The target was a lysozyme inhibitor LprI family protein from Gammaproteobacteria.

Target sequence: MRATLAFIICMLLVQHAFADSHALRAEEKECGEHMSYKRISSCFSALYIKADQELNDQYSRLSNSIDAENRSNLVTAQRLWVKFREADCLFSEPRKESDHIVSSGHSICLTRRTLDRLEQLENYNVKKGCNGCAW

Starting nanobody (VHH), numbered sequentially along the chain: EVQLAESGGGLVEPGGSLRLSCAASGRTDDIVRMGWGRQAPGKQRELVATILRSGTANYVDSVKGRFTISRDNAKNTVYLQMNSLKPEDTAVYYCNARYWEGDRPMQESWGQGTQVTVSS

Modelled complex:
Amino acid sequence: MRATLAFIICMLLVQHAFADSHALRAEEKECGEHMSYKRISSCFSALYIKADQELNDQYSRLSNSIDAENRSNLVTAQRLWVKFREADCLFSEPRKESDHIVSSGHSICLTRRTLDRLEQLENYNVKKGCNGCAW
Amino acid sequence: EVQLAESGGGLVEPGGSLRLSCAASGRTDDIVRMGWGRQAPGKQRELVATILRSGTANYVDSVKGRFTISRDNAKNTVYLQMNSLKPEDTAVYYCNARYWEGDRPMQESWGQGTQVTVSS
Repeated sequence: MRATLAFIICMLLVQHAFADSHALRAEEKECGEHMSYKRISSCFSALYIKADQELNDQYSRLSNSIDAENRSNLVTAQRLWVKFREADCLFSEPRKESDHIVSSGHSICLTRRTLDRLEQLENYNVKKGCNGCAW
Repeated sequence: EVQLAESGGGLVEPGGSLRLSCAASGRTDDIVRMGWGRQAPGKQRELVATILRSGTANYVDSVKGRFTISRDNAKNTVYLQMNSLKPEDTAVYYCNARYWEGDRPMQESWGQGTQVTVSS
């Protein structure tokens, strides 16, 4: 029982970390299958909120697992990336007043950039002897 | 640090409206995003609307089309206009901000909350 419970807990933790980005990508695909721009916009707007929360959670986990020098570098990178996400999406999918098709594309841009960054942060594993890891 | 002060909650009948306000104070220059979360009885607190400094707003499905988030950057104040309120909107509503503070991980502040009750 104890070994079985520990195994289940370990699998759930691994599945949660892996499933978070995979589950959000599945939701992204489902959002794109709606037949109206209003439904697409609403779906991506809600998905962006989820994706941004998961990104922040992953960022905090990574930040808490590294030393102060590497944390300072991570903070610098993430600050620049947050500004990039907003500026890039304003340029590539200009925001108009709500409920326009351009607004739908803006939410899609925000979501896509956020999921890309989430996956990048998930791929930074803190392991002894990890090739390419600085920490 | 960022301090948040909410106001505007209350009791309304179904179909009614309320406008919540939240003023941010303290080190507001590094606020990345503001928003509103809510916690219904027996449920976890969840964000329902967010707004970037640029004014870009995002909503969860359950409130889209009924709630409108807006901000006044000069006052560091965010608003939530809640229309067509339903009993299931009954919750404590919390203002939220994410902000940078030095080399710390991105910080998050929540206000003390304001009760919104929708009942006939």

All structures and binding changes reported here were computed predictions, not measurements.

## Variant 1: Gly102 to Phe

Gly102 in CDR3, which only grazed target Val75 and Arg79, was mutated to Phe. Where this mutation was made, predicted affinity slipped, and the starting design remained the parent. The Phe102 backbone hydrogen-bonded to target Arg79, but binder Trp100 lost its packing against target Tyr59, as did binder Pro105 against target Ser63. Replacing a flexible glycine with a bulky residue probably shifted the loop.

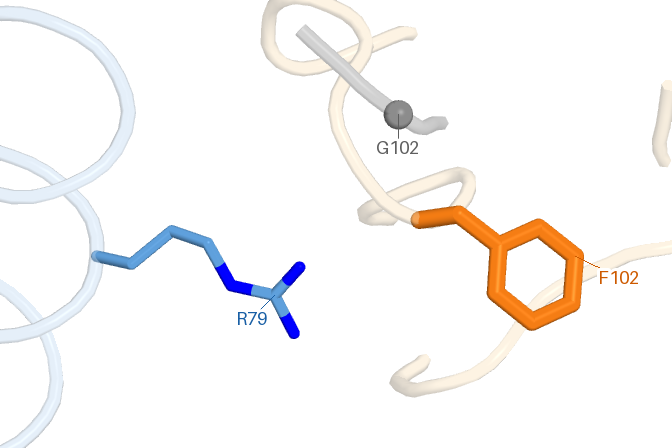
Gly102 to Phe beside target Arg79, with the old residue in gray, the new side chain in orange and the target in blue. Each close-up shows one of several predicted models, with close polar atoms joined by dashes; the discussion ignores those that don't recur across predictions.

## Variant 2: Thr56 to Ser

Thr56 in CDR2, which packed against and hydrogen-bonded to target Arg95 and His106, was mutated to Ser. Incorporating this mutation was predicted to boost affinity, and the variant became the parent. Ser56 kept only the hydrogen bond to His106, so the contacts did not explain the gain. A small hydroxyl side chain apparently sufficed without threonine's methyl group.

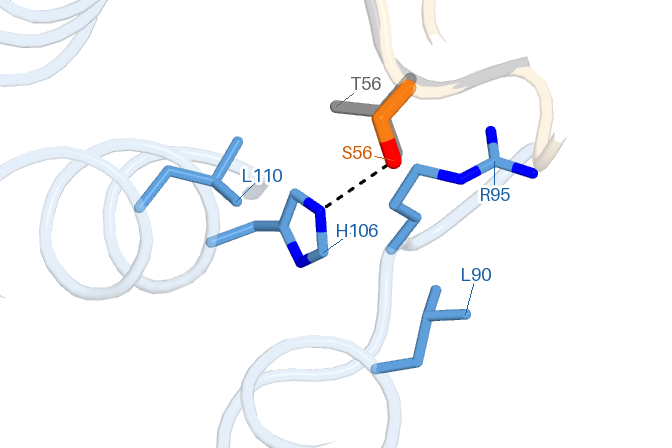
Thr56 to Ser, with target Leu90, Arg95, His106 and Leu110.

## Variant 3: Tyr59 to Ile

Binder Tyr59 in CDR2, whose backbone hydrogen-bonded to target Ser45 and the backbone of Ala46, was mutated to Ile. The predicted effect on affinity was strongly detrimental, and the parent was retained. Ile59 lost both bonds and only brushed Ser45, although binder Asp103 and Met106 gained contacts with target Val75 and Asn56, respectively. The branched side chain may have displaced a backbone that tyrosine had held in position.

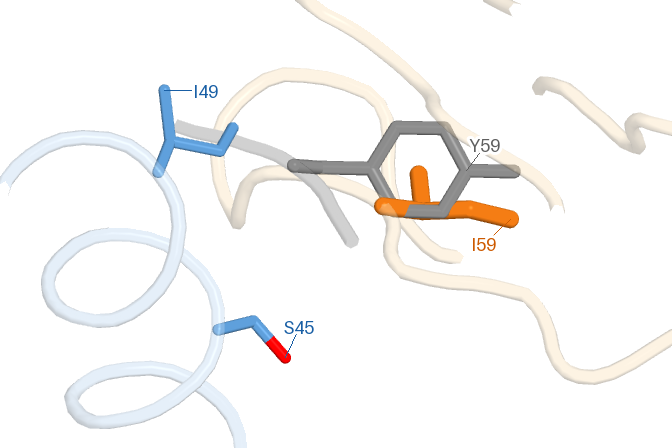
Binder Tyr59 to Ile, with target Ser45 and Ile49.

## Variant 4: Pro105 to Ser

Pro105 in CDR3, which in this parent rested against target Tyr59 and Arg71, was mutated to Ser. When this mutation was applied, modelled binding went down, so proline was kept. Ser105 still met target Tyr59 but no longer Arg71. The proline ring probably supplied nonpolar surface and loop rigidity that serine could not.

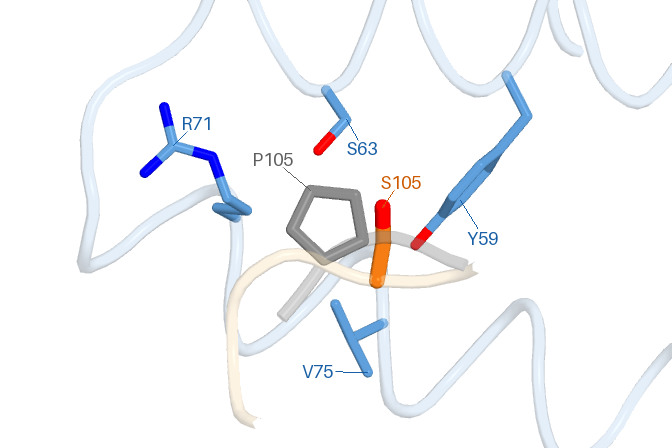
Pro105 to Ser, with target Tyr59, Ser63, Arg71 and Val75.

## Variant 5: Gly102 to Glu

Gly102 in CDR3, whose backbone now hydrogen-bonded to target Arg79, was mutated to Glu. This left the nanobody a weaker predicted binder, and the mutation was dropped. Glu102 lost the bond and merely skimmed target Val75 and Arg79, forming no salt bridge despite its complementary charge. Together with the Phe variant, this suggested that the loop favored glycine's small size or backbone freedom.

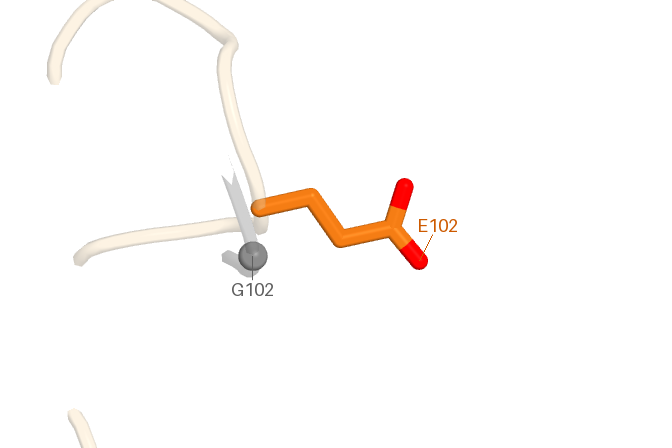
Gly102 to Glu, with no target residue close enough to be drawn.

## Variant 6: Arg98 to Ala

Arg98 in CDR3, which lay against target Asn56 and hydrogen-bonded to it, was mutated to Ala. The mutation appeared to impair predicted binding severely and was not kept. Ala98 made no stable target contact, and the salt bridge from binder Asp30 to target Arg79 also disappeared. The long polar side chain likely both reached the target helix and steadied neighboring loops.

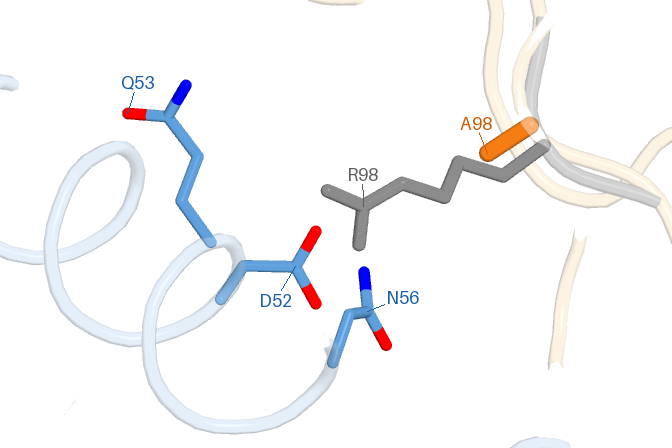
Arg98 to Ala, with target Asp52, Gln53 and Asn56.

## Variant 7: Leu52 to Phe

Leu52 in CDR2, which packed against target Glu86, was mutated to Phe. With this mutation, predicted affinity fell sharply, and the parent stood. The variant could not be placed reliably on the target, so its contacts were unknown. The larger, rigid ring may not have fitted the space that leucine occupied.

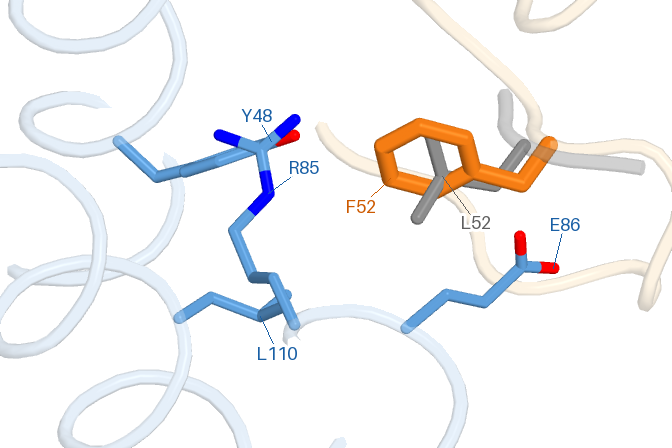
Leu52 to Phe, with target Tyr48, Arg85, Glu86 and Leu110.

## Variant 8: Asn58 to Phe

Asn58 in CDR2 was mutated to Phe. It had hydrogen-bonded to target Ser45 and Ser107 and packed against Ser45, Tyr48 and Ile49. Introducing Phe was predicted to raise affinity, and this variant became the parent.

Phe58 gave up those hydrogen bonds and settled against target Tyr48, Ile49, Ser107 and Leu110. Binder Leu47 lost contact with target Ile49, and binder Ser54 lost its packing and backbone hydrogen bond with target Glu86. Covering a largely hydrophobic patch with an aromatic ring probably outweighed these losses.

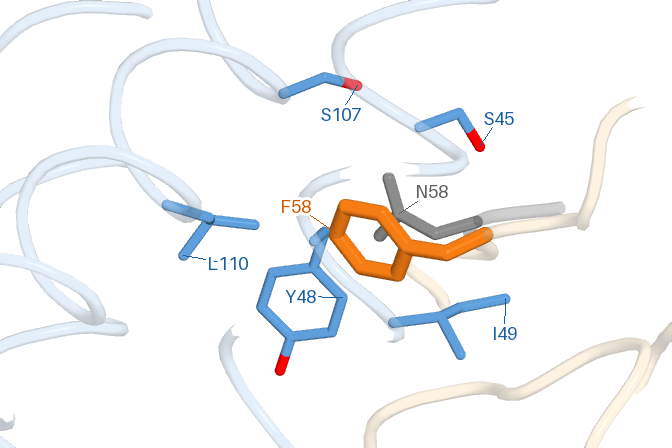
Asn58 to Phe, with target Ser45, Tyr48, Ile49, Ser107 and Leu110.

## Variant 9: Thr50 to Arg

Thr50 in CDR2, in light contact with target Tyr48 and Ile49, was mutated to Arg. The expected effect on affinity was highly detrimental, so threonine stayed. No reliable binding arrangement emerged from which to read contacts. A long, charged side chain may have crowded the hydrophobic patch covered by binder Phe58.

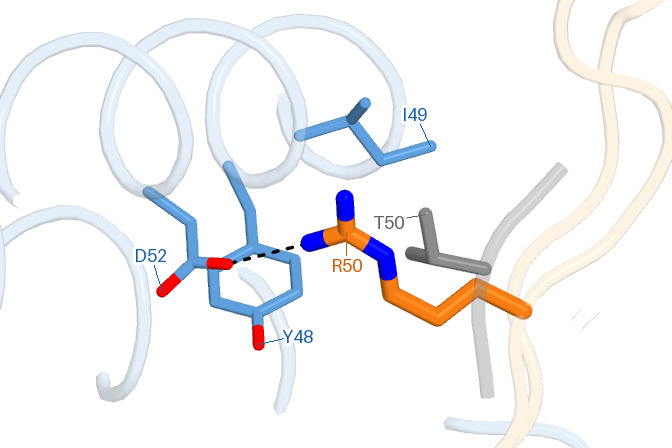
Thr50 to Arg, with target Tyr48, Ile49 and Asp52.

## Variant 10: Trp100 to Phe

Trp100 in CDR3, which lay against target Tyr59, Val75, Gln78 and Arg79, was mutated to Phe. Once this mutation was applied, predicted binding went up, and the variant became the parent. Phe100 packed against target Gln78, Arg79 and Val82. Binder Val32 also reached target Val82 and binder Met106 reached target Tyr59, while binder Asp61 lost its hydrogen bond to target Ser42. The smaller ring probably preserved nonpolar packing while letting its neighbors approach the target.

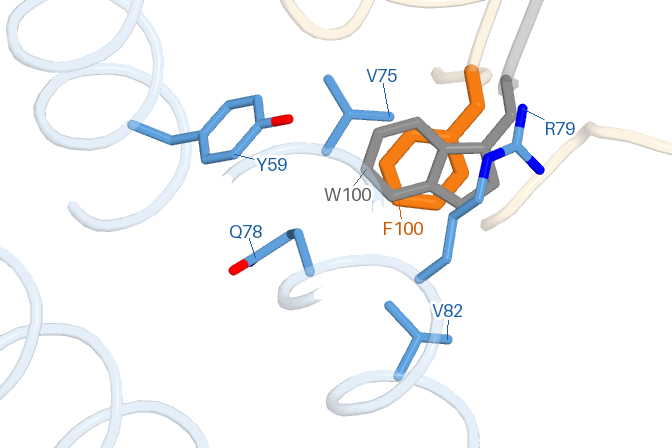
Trp100 to Phe, with target Tyr59, Val75, Gln78, Arg79 and Val82.

## Variant 11: Arg33 to Gln

Arg33 in CDR1, which formed a salt bridge with target Asp52, was mutated to Gln. This left the nanobody an about equally good predicted binder, and the parent was retained. Gln33 hydrogen-bonded to target Tyr48 and Asp52, and binder Thr50 gained packing against Tyr48. These contacts plausibly compensated for the lost charge pair.

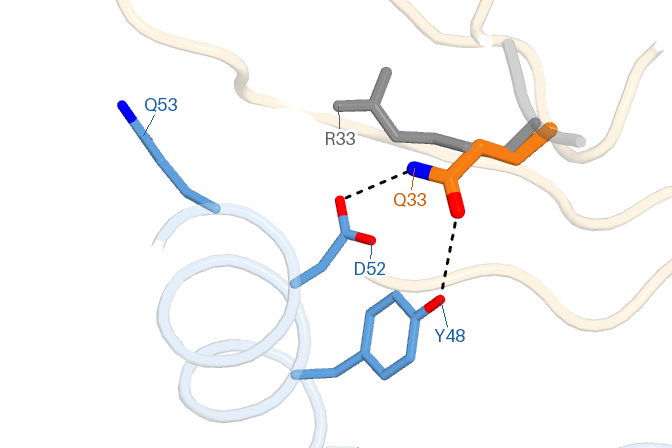
Arg33 to Gln, with target Tyr48, Asp52 and Gln53.

## Variant 12: Ser56 to Thr

Ser56 in CDR2, now hydrogen-bonded to target Arg95, was mutated back to Thr. The reversion appeared to have little effect on modelled binding, and serine was kept. Thr56 traded that bond for packing against target Leu110, while binder Ser54 lost its hydrogen bond to target Glu86. Serine's earlier advantage may therefore have depended on the surrounding interface, which had since changed.

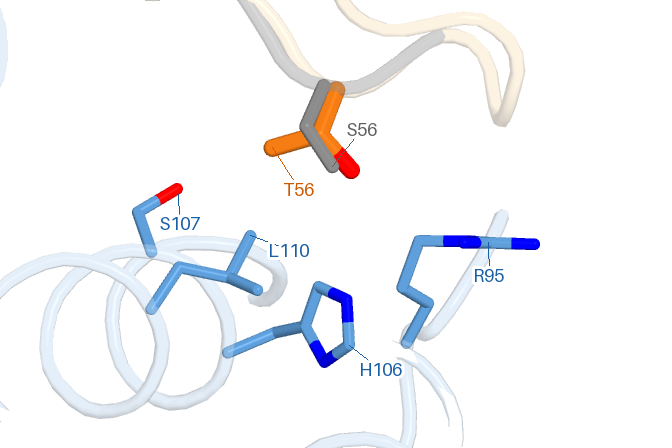
Ser56 to Thr, with target Arg95, His106, Ser107 and Leu110.

## Variant 13: Arg104 to Lys

Arg104 in CDR3, which only brushed target Val75, was mutated to Lys. Where this mutation was made, predicted affinity was essentially preserved, and the parent stood. Lys104 made glancing contact with target Tyr59 and Val75, and binder Val60 lost its packing against target Ile49. Exchanging one positive side chain for another probably mattered little at so peripheral a position.

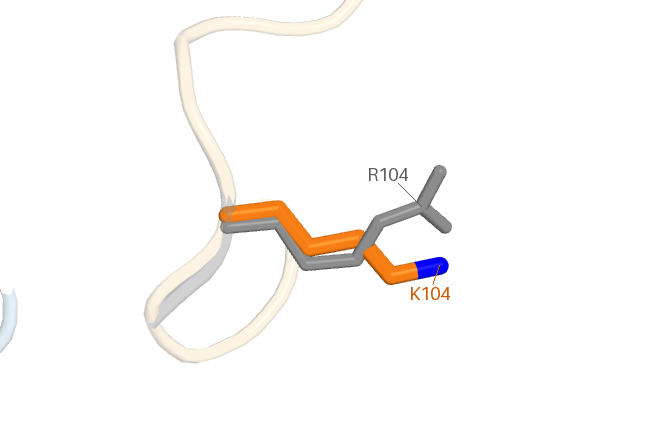
Arg104 to Lys, with no target residue near enough to be shown.

## Variant 14: Asp103 to Glu

Asp103 in CDR3, which touched and hydrogen-bonded to target Ser72, was mutated to Glu. Incorporating Glu was not predicted to alter affinity appreciably, so aspartate stayed. Glu103 only grazed target Ser72 and Val75. Binder Lys64 gained a hydrogen bond to target Ser45, while binder Ser56 lost its bond to target Arg95. The Ser72 bond thus seemed dispensable, at least with the negative charge conserved.

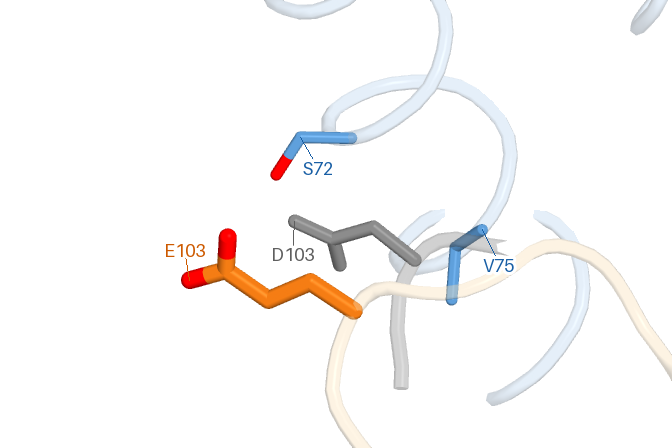
Asp103 to Glu, with target Ser72 and Val75.

## Variant 15: Asp103 to Tyr

The same Asp103, hydrogen-bonded to target Ser72, was next mutated to Tyr. The computed effect on affinity was detrimental, and the mutation was dropped. Tyr103 rested against Ser72 without a hydrogen bond, and binder Phe100 shifted its packing from target Val82 to Val75. Since Glu had been tolerated without that bond, aromatic bulk or lost charge was the likelier cause.

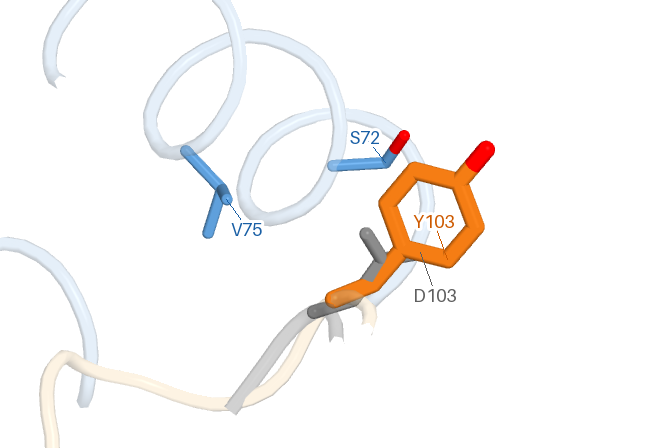
Asp103 to Tyr, with target Ser72 and Val75.

## Variant 16: Ser56 to Arg

Ser56, the CDR2 hydrogen-bond partner of target Arg95, was mutated to Arg. With this mutation applied, predicted binding went down, and the parent was retained. Arg56 packed against target Leu90, Lys96 and His106 and hydrogen-bonded to His106 and the Pro94 backbone. Binder Ser54 and Lys64 also gained contacts, but binder Val60 left target Ile49, and binder Arg98 lost its bond to the target Asp52 backbone. A large cation near target Arg95 and Lys96 may have cost more than its new contacts returned.

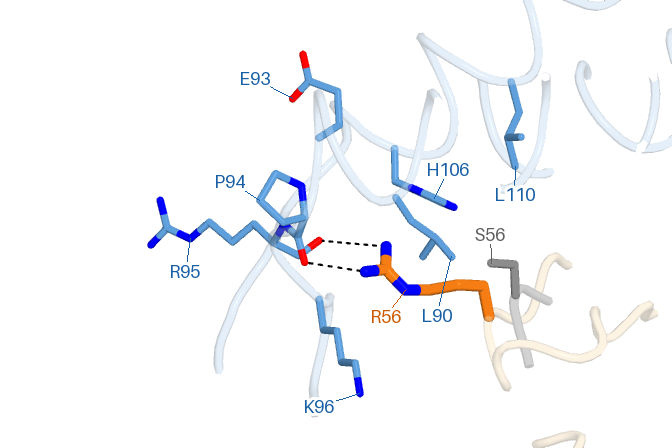
Ser56 to Arg, with target residues including Leu90, Pro94, Arg95, Lys96 and His106.

## Variant 17: Phe100 to Glu

Phe100 in CDR3, seated against target Gln78, Arg79 and Val82, was mutated to Glu. This left the nanobody a far weaker predicted binder, so phenylalanine was kept. Glu100 contacted only Arg79, forming a salt bridge as binder Asp30 lost its own to that residue. Hydrogen bonds from binder Ser56 to target Arg95 and from binder Arg98 to the target Asp52 backbone also disappeared, although binder Pro105 gained packing. The new charge pair probably just replaced an existing one, at the expense of aromatic packing.

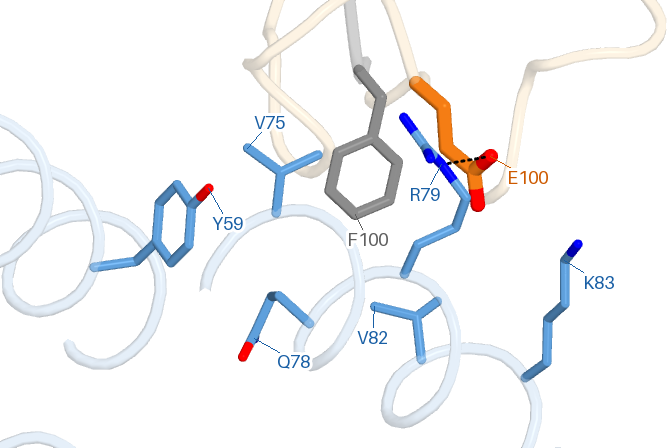
Phe100 to Glu, with target residues including Gln78, Arg79 and Val82.

## Variant 18: Ala57 to Asp

Ala57 in CDR2, in marginal contact with target Ser45, was mutated to Asp. The mutation appeared to have essentially no effect on predicted binding and was not carried forward. Asp57 remained just as loosely associated with Ser45, suggesting that this side chain lay largely outside the interface.

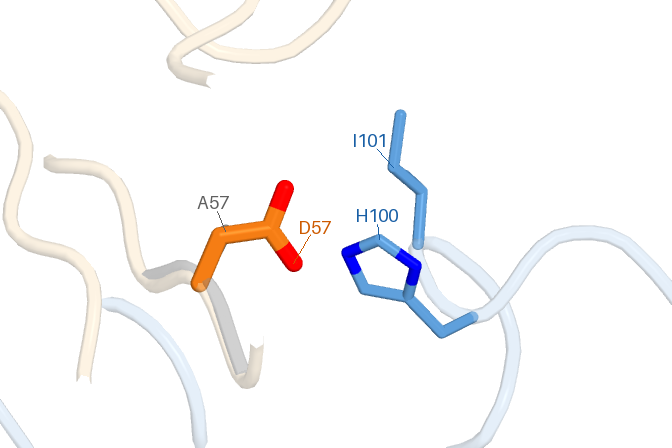
Ala57 to Asp, with target His100 and Ile101.

## Final design and target preferences

The best design carried Thr56 to Ser, Asn58 to Phe and Trp100 to Phe, and was predicted to bind far better than the starting nanobody.

Final sequence: EVQLAESGGGLVEPGGSLRLSCAASGRTDDIVRMGWGRQAPGKQRELVATILRSGSAFYVDSVKGRFTISRDNAKNTVYLQMNSLKPEDTAVYYCNARYFEGDRPMQESWGQGTQVTVSS

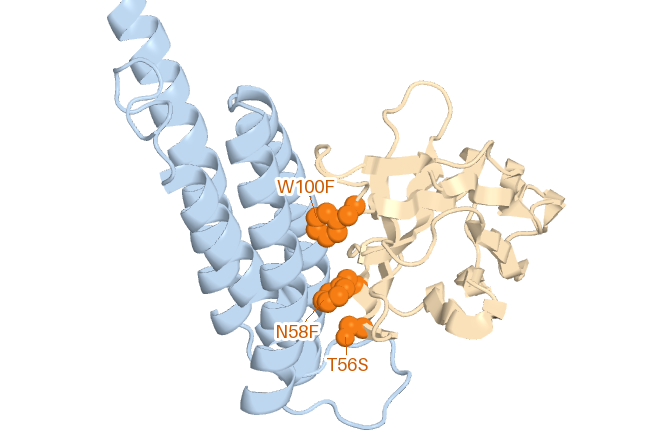
The final complex, with the target in pale blue, the binder in pale orange and the side chains of binder Ser56, Phe58 and Phe100 as orange spheres.

The final interface was modelled with confidence, and the predictions favored phenylalanine on two helical patches. Binder Phe58 covered target Ser45, Tyr48, Ile49, Ser107 and Leu110, while binder Phe100 covered target Gln78, Arg79 and Val82. Binder Val32, Val60, Lys64, Pro105 and Met106 added further packing.

Around these patches, the predictions favored complementary polar contacts. Binder Asp30 paired with target Arg79, and binder Arg98 and Arg33 with target Asp52, although Gln served about equally at position 33. Binder Ser54 and Ser56 hydrogen-bonded to target Glu86 and Arg95, respectively, with Thr comparable at position 56 in the final background. Tyr was preferred at binder position 59, where the backbone bonded to target Ser45 and Ala46, and either acidic residue suited position 103 near target Ser72.

The predictions most strongly disfavored Arg at binder position 50, Phe at 52, Ile at 59, Ala at 98 and Glu at 100. They also argued against Arg at 56, Phe or Glu in place of Gly102, Tyr at 103 and Ser in place of Pro105, whereas peripheral positions 57 and 104 tolerated the mutations tried. Overall, they favored well-fitted aromatic rings on the two patches, with the surrounding polar contacts and loop-shaping residues left intact.